Scientist: The target is a bacterial DUF4065 domain-containing protein.

Target sequence: MENIMQVSAYIYNRYKAEFGQRIDEMKLHKLLYLAQRESFIQNDKPLFNATFYGWKYGPILKEIHGAYQNDSFAAAIPKEIIARLVPIIDKVFSDYAEKSSWSLSRLTHGEISWKNSRVGVPQAANSDNAIKTEDIRQDAIRVRERREMLNQYGLL

Starting binder: MEKVELTEEDKAKLEKISGGSKNYIKAGLKLLLLAEMSMADLKEIMSDEEFEEAEKLGLFDQDFTNKIYEYVKQNQ

The two are predicted to dock like this:
């Protein structure tokens, strides 16, 4: 598994390089969630060992919140680590990086993982309920199944 | 077994995708494809204005696309 701070720094700096602006914090959290899900889609295992929480606007990583406030993403990332991240992060950027933070929020509100963390939580409240990693895996299975159906119709 | 039924709002969203056609299976498949496309590919077939309108209408909301997936699947 990869180090969450290195994955975050790679996404943060790549976004700035590709789009010419600092990534919005909420978008950073969403792209990290989608990277974890994509690792389950491609490799049937998590990309990193970190806990998402079921906040009102979607999954959030508390340690990344602090790092973002302190602008702590300057560390260089070894080429070997980048090479392992590229297959996953290329897909995440290709599909999601240009979507608005609001669109990504709406997308993650449909995730089994996020919904399960919201059980018993008022809609307007943030929650410190952890998102279960197995529920992220189940969301990945749904995405894989949808892609398979499109392939059966000759569309992908 | 629960069956997915399309509301009138769902049908209106799908008719927007299909250019007014009421073939909801075909419109649903088109929606699901658009939701899976890379942004580079999507920009080749959809203007920025069309994409922003689709997001505003909730066409790419995961709850909606999941509902349409189940609808198409049950009608295979």
């Amino acid at each position: 598994m990869e180090n969450i701070m290195q994955v975050s720094a790679y996404i943060y700096n790549r976004y700035k390089a590709e789009f010419g602006q600092r990534i919005d914090e909420m978008k950073l959290h969403k792209l990290l969630y989608l990277a974890q899900r994509e690792s389950f889609i491609q490799n049937d295992k998590p990309l990193f060992n970190a806990t998402f929480y079921g906040w009102k606007y979607g999954p959030i990583l508390k340690e990344i919140h602090g790092a973002y406030q302190n602008d702590s993403f300057a560390a260089a990332i070894p080429k070997e680590i980048i090479a392992r991240l590229v297959p996953i992060i290329d897909k995440v950027f290709s599909d999601y990086a240009e979507k608005s933070s609001w669109s990504l929020s709406r997308l993650t509100h449909g995730e089994i993982s996020w919904k399960n963390s919201r059980v018993g939580v008022p809609q307007a409240a943030n929650s410190d309920n952890a998102i279960k990693t197995e529920d992220i895996r189940q969301d990945a299975i749904r995405v894989r199944e949808r892609r398979e159906m499109l392939n059966q119709y000759g569309l992908l | 077994m629960e069956k997915v039924e399309l509301t009138e709002e769902d049908k209106a969203k799908l008719e927007k995708i299909s250019g007014g056609s009421k073939n909801y299976i075909k419109a649903g498949l088109k929606l699901l494809l658009l939701a899976e496309m890379s942004m580079a590919d999507l920009k080749e077939i959809m203007s920025d204005e069309e994409f922003e309108e689709a997001e505003k209408l909730g066409l790419f909301d995961q709850d909606f696309t999941n509902k349409i997936y189940e609808y198409v699947k049950q009608n295979q």

All structures and binding effects here are computed, with nothing measured in the lab.

How does L33Y+E55M compare with the starting binder, our reference?

Colleague: It ranks worse. In helix 2, L33 rests against target L155 and L156, whereas tyrosine keeps only L155. In helix 4, methionine trades a hydrogen bond to target S103 for contacts with R106 and L107. Either loss could be responsible.

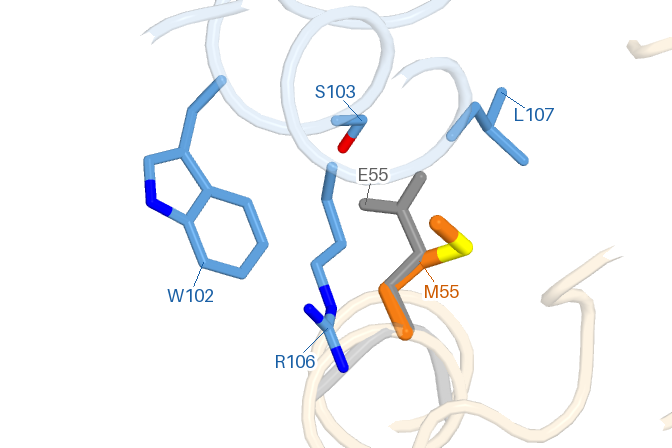
E55M near target W102, S103, R106 and L107, with the old binder overlaid on the new pose, the old side chain gray, the new orange and target residues blue. The close-ups each come from a single predicted structure, whose polar contacts are dashed; the text goes by what most predictions agree on, which may be fewer bonds.

Scientist: What about E36Q+E55Q+K73Y?

Colleague: Predicted affinity falls sharply, and no reliable pose emerges. E36, in helix 2, forms salt bridges with target R146 and R147, which neutral glutamine cannot do. That is a plausible cause, though binder E55 and the peripheral K73 change too.

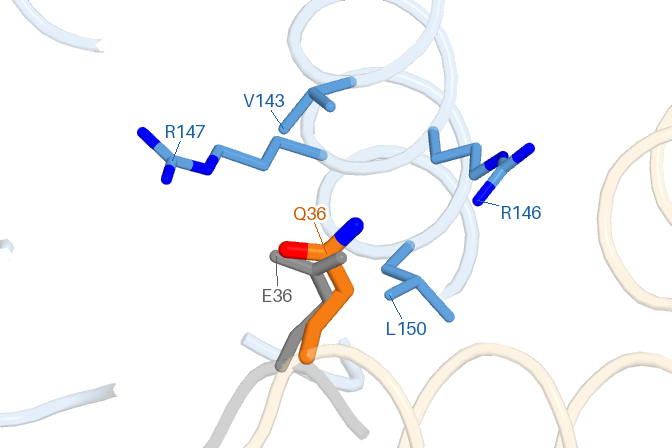
E36Q beside target R146, R147 and L150.

Scientist: And L29V+K73W?

Colleague: That ranks far lower, with the binder's placement uncertain. L29, in helix 2, lies against target Y153 and L155, and valine may be too short to reach them. Binder K73 only grazes target M149, but a bulky replacement could also interfere.

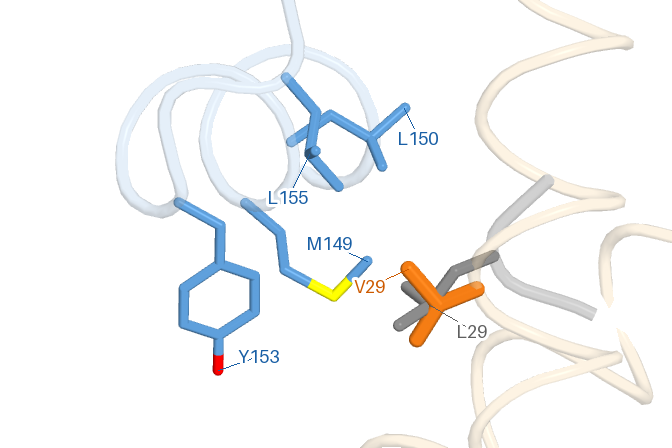
L29V with target M149, Y153 and L155.

Scientist: What does E36K+D63A do?

Colleague: It underperforms badly in silico and yields no dependable complex. Lysine would bring positive charge to target R146 and R147, while alanine removes the salt bridge from D63, in helix 5, to target K115.

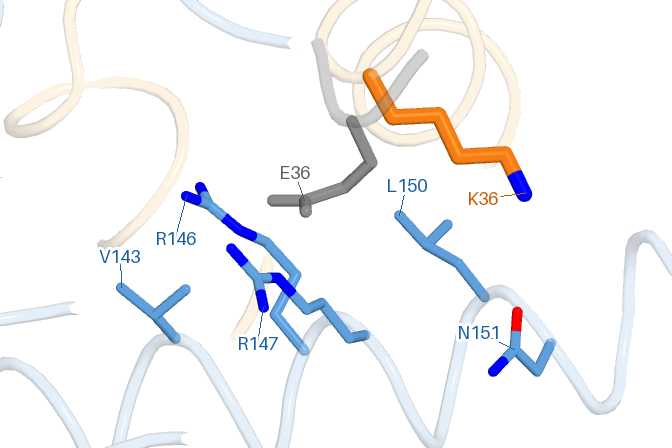
E36K near target R146, R147 and L150.

Scientist: How does M39P+Q62N fare?

Colleague: It ranks better and becomes the reference. In helix 3, proline gives up a backbone hydrogen bond to target S94 and sits against D95 and E98. In helix 5, the shorter N62 keeps glutamine's contacts with target G110 and E111 and adds a hydrogen bond to the L107 backbone. That bond may help, but neither substitution appears alone.

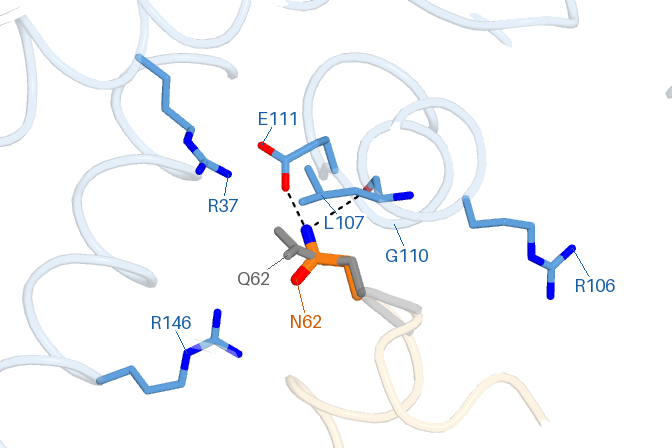
Q62N among target L107, G110 and E111.

Scientist: What happens with L29M+N66E?

Colleague: Predicted affinity falls steeply. Methionine loses target L155 and picks up M149. In helix 5, E66 replaces a hydrogen bond to target R142 with salt bridges to R142 and R146, but binder N62 loses its bond to target L107. The added charge pairs apparently don't cover the losses.

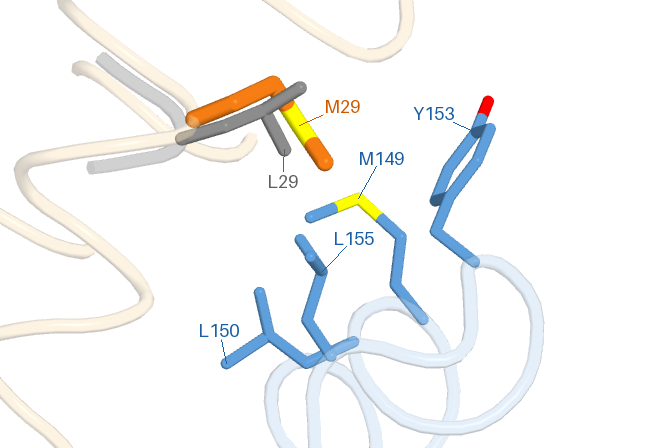
L29M beside target M149, Y153 and L155.

Scientist: And L33Y+E36I?

Colleague: It ranks much worse, without a trustworthy pose. Isoleucine could suit target L150, but it cannot keep the glutamate's salt bridge to R147. The tyrosine at binder position 33 may contribute as well.

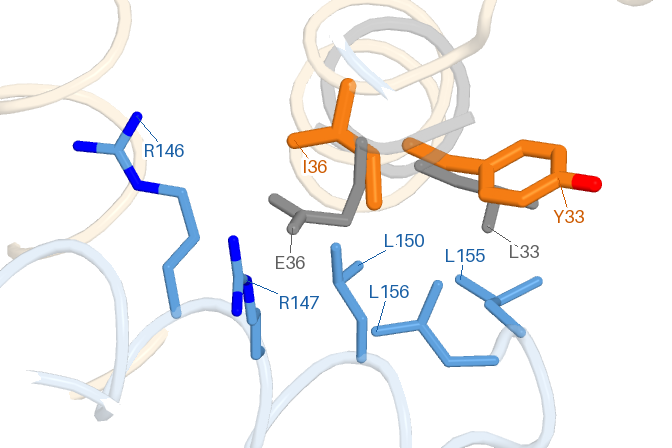
L33Y+E36I with target R146, R147, L150 and L155.

Scientist: What comes of T65V+N66W?

Colleague: This design outperforms the reference in silico and replaces it. Both helix 5 residues surrender hydrogen bonds, T65 to target R146 and N66 to R142. Valine makes little contact, while tryptophan spreads across target R142, V143 and R146. Arginine offers a flat head and a nonpolar stem for a ring to lie on, which may explain the gain.

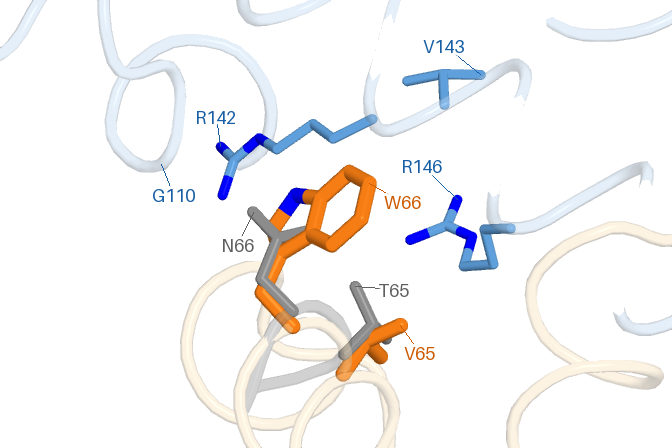
T65V+N66W near target R142, V143 and R146.

Scientist: How about D63E+Y69D?

Colleague: It ranks lower. E63 preserves the salt bridge to target K115. Y69, in helix 5, covers target E145, R146 and M149, whereas aspartate reaches only R146. The lost coverage probably outweighs the salt bridge it forms there.

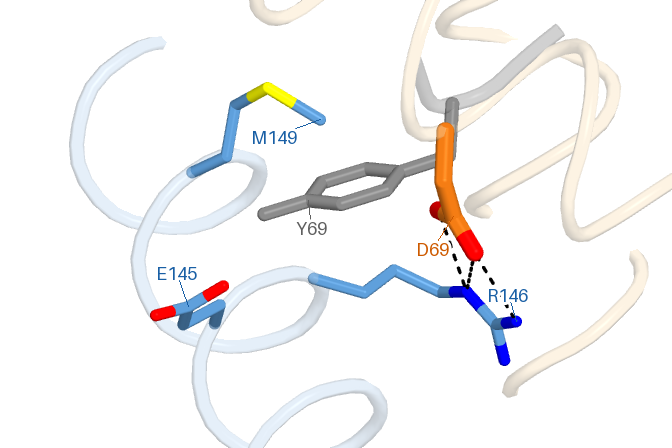
Y69D beside target E145, R146 and M149.

Scientist: And E36D+K43L+N62S?

Colleague: Predicted affinity falls a long way. The shorter D36 holds target R147 but loses R146 and L156. In helix 3, L43 drops lysine's salt bridge to target E98. S62 keeps the bond to target L107 but loses G110 and E111. Any of these could matter.

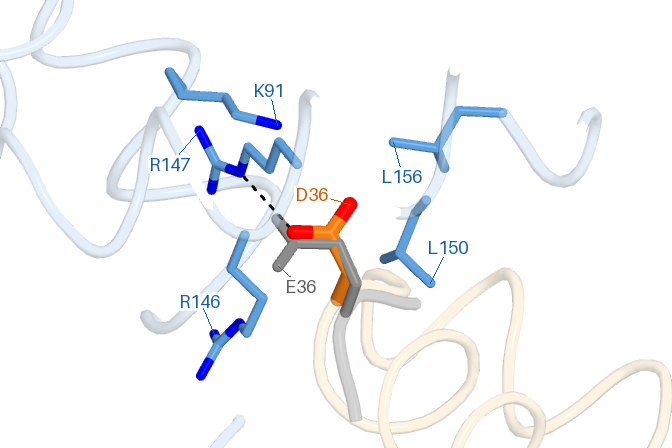
E36D with target R146, R147, L150 and L156.

Scientist: What is the result of D63E+W66R?

Colleague: It ranks far worse. E63 again pairs with target K115. R66 gains a salt bridge to target E145, but abandons V143 and R146 and puts positive charge beside R142. Lost packing and repulsion are both likely costs.

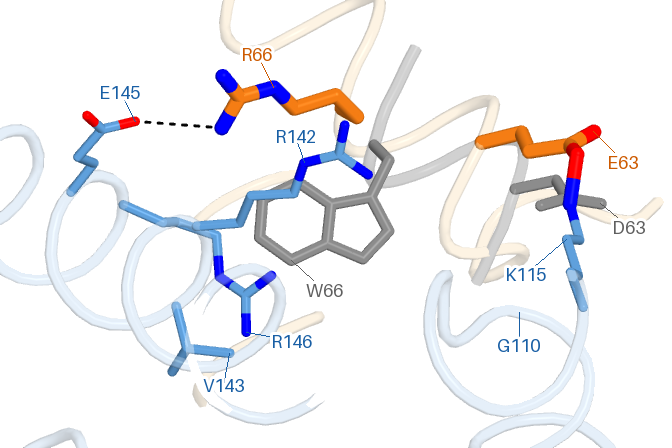
D63E+W66R near target K115, R142, E145 and R146.

Scientist: How does A40D+L59I+W66D do?

Colleague: It underperforms by a wide margin in silico. D66 forms salt bridges with target R142 and R146 but loses V143, suggesting that opposite charge is a poor substitute for the ring. D40, in helix 3, lands near the negative target E98. Binder loop position 59 makes no lasting contact either way.

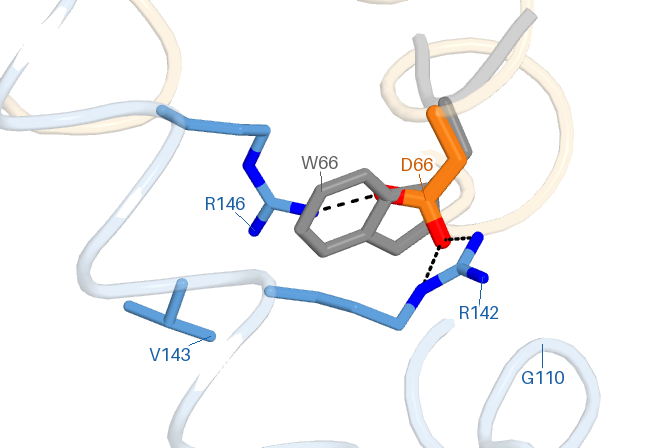
W66D beside target R142, V143 and R146.

Scientist: And P39Y+K43R?

Colleague: That ranks lower. Y39 regains the backbone bond to target S94 and loses D95, while R43 keeps the salt bridge to E98. These contacts don't clearly explain the drop.

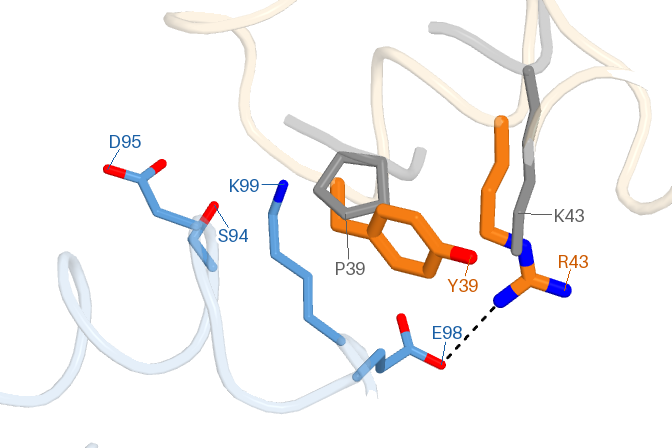
P39Y+K43R with target S94, D95, E98 and K99.

Scientist: What about L33K+A40M?

Colleague: Predicted affinity falls, although contacts hardly change. K33 still touches target L155, and M40 only brushes E98. Perhaps a charge is unwelcome beside that leucine.

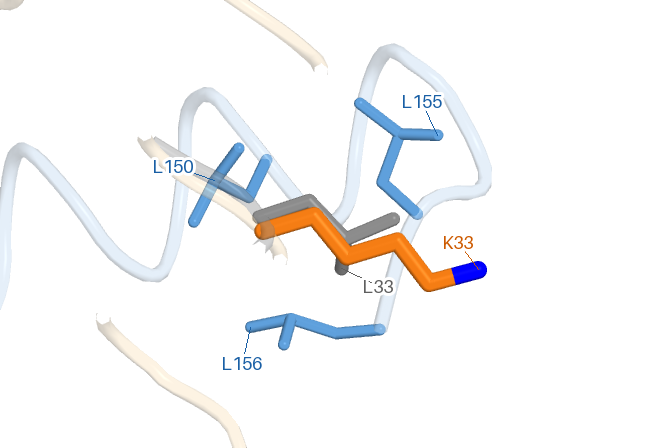
L33K near target L150, L155 and L156.

Scientist: Where does N62H+W66L land?

Colleague: It ranks much lower, and the pose is unresolved. Histidine may not reproduce asparagine's hydrogen bonds to target L107 and E111, and leucine offers less surface than tryptophan to R142, V143 and R146.

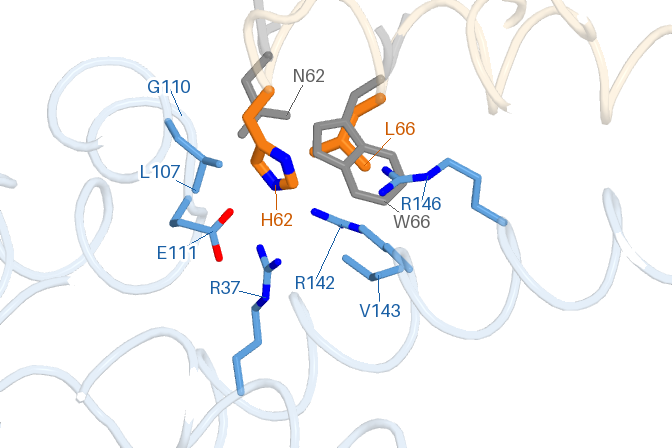
N62H+W66L among target L107, E111, R142 and R146.

Scientist: What does S38T+A40D give?

Colleague: Predicted affinity rises, making this the reference. The pose shifts, and loop residue 38, which scarcely met the target as serine, now nestles against target Y96, K99 and L107. D40 hydrogen-bonds to target S100 and S103. Earlier, the same aspartate sat near target E98, so its value seems to depend on the pose and the accompanying substitutions.

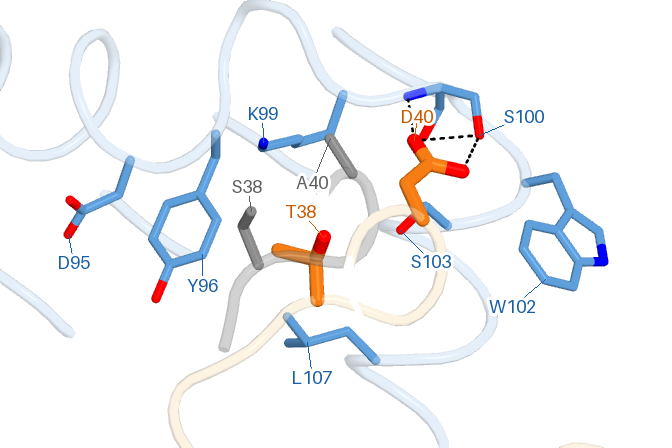
S38T+A40D near target Y96, K99, S100 and S103, with the old binder overlaid on the new pose.

Scientist: And K43E+A54F+D63V?

Colleague: It ranks higher and is carried forward. E43 touches target W102, as lysine does in the shifted pose, and F54, in helix 4, makes no persistent target contact. V63 gives up the salt bridge to target K115 but stays against I112, a natural nonpolar partner. Binder N62 also gains a bond to the target G110 backbone and loses one to D139. No single cause stands out.

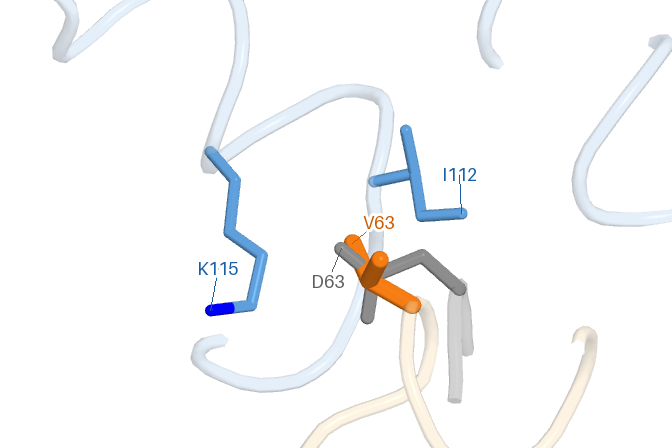
D63V beside target I112 and K115.

Scientist: Which design is best overall?

Colleague: That one, which ranks far better than the start and has a confidently predicted interface. It carries S38T+M39P+A40D+K43E+A54F+Q62N+D63V+T65V+N66W.

Its sequence is: MEKVELTEEDKAKLEKISGGSKNYIKAGLKLLLLAEMTPDDLEEIMSDEEFEEFEKLGLFDNVFVWKIYEYVKQNQ

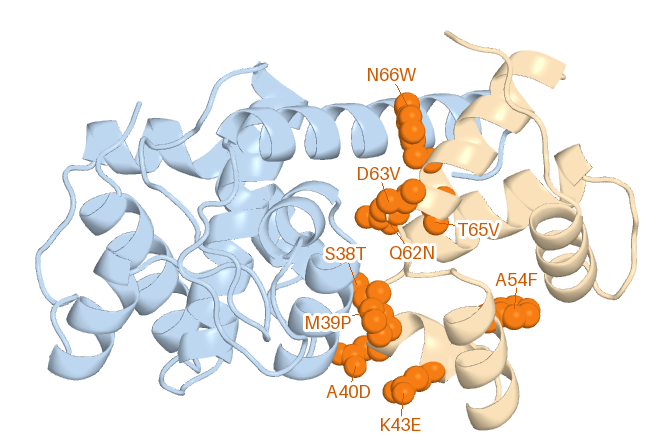
The whole final complex, with the target pale blue, the binder pale orange and side chains that differ from the start as orange spheres.

Scientist: So what does this target want from a binder?

Colleague: The predictions favor nonpolar cover for target M149, L150, Y153 and L155, supplied by binder L29, L32 and V72. They favor glutamate at 36, long enough to pair with both target R146 and R147, and aromatic rings at 66 and 69 over the target's R142 to M149 stretch.

Elsewhere, they favor compact polar side chains, with binder N62 bonding to target G110 and E111, and D40 to S100 and S103. Binder T38 packs against target Y96 and K99, P39 against W102, and V63 against I112. Binder D41, E55 and D61 pair with target K99, R106 and K115, respectively.

The predictions argue against replacing binder L29, L33 or E36, or trading the rings at 66 and 69 for charges, even ones that form salt bridges. Since substitutions always come in groups, these preferences for individual positions remain inferences.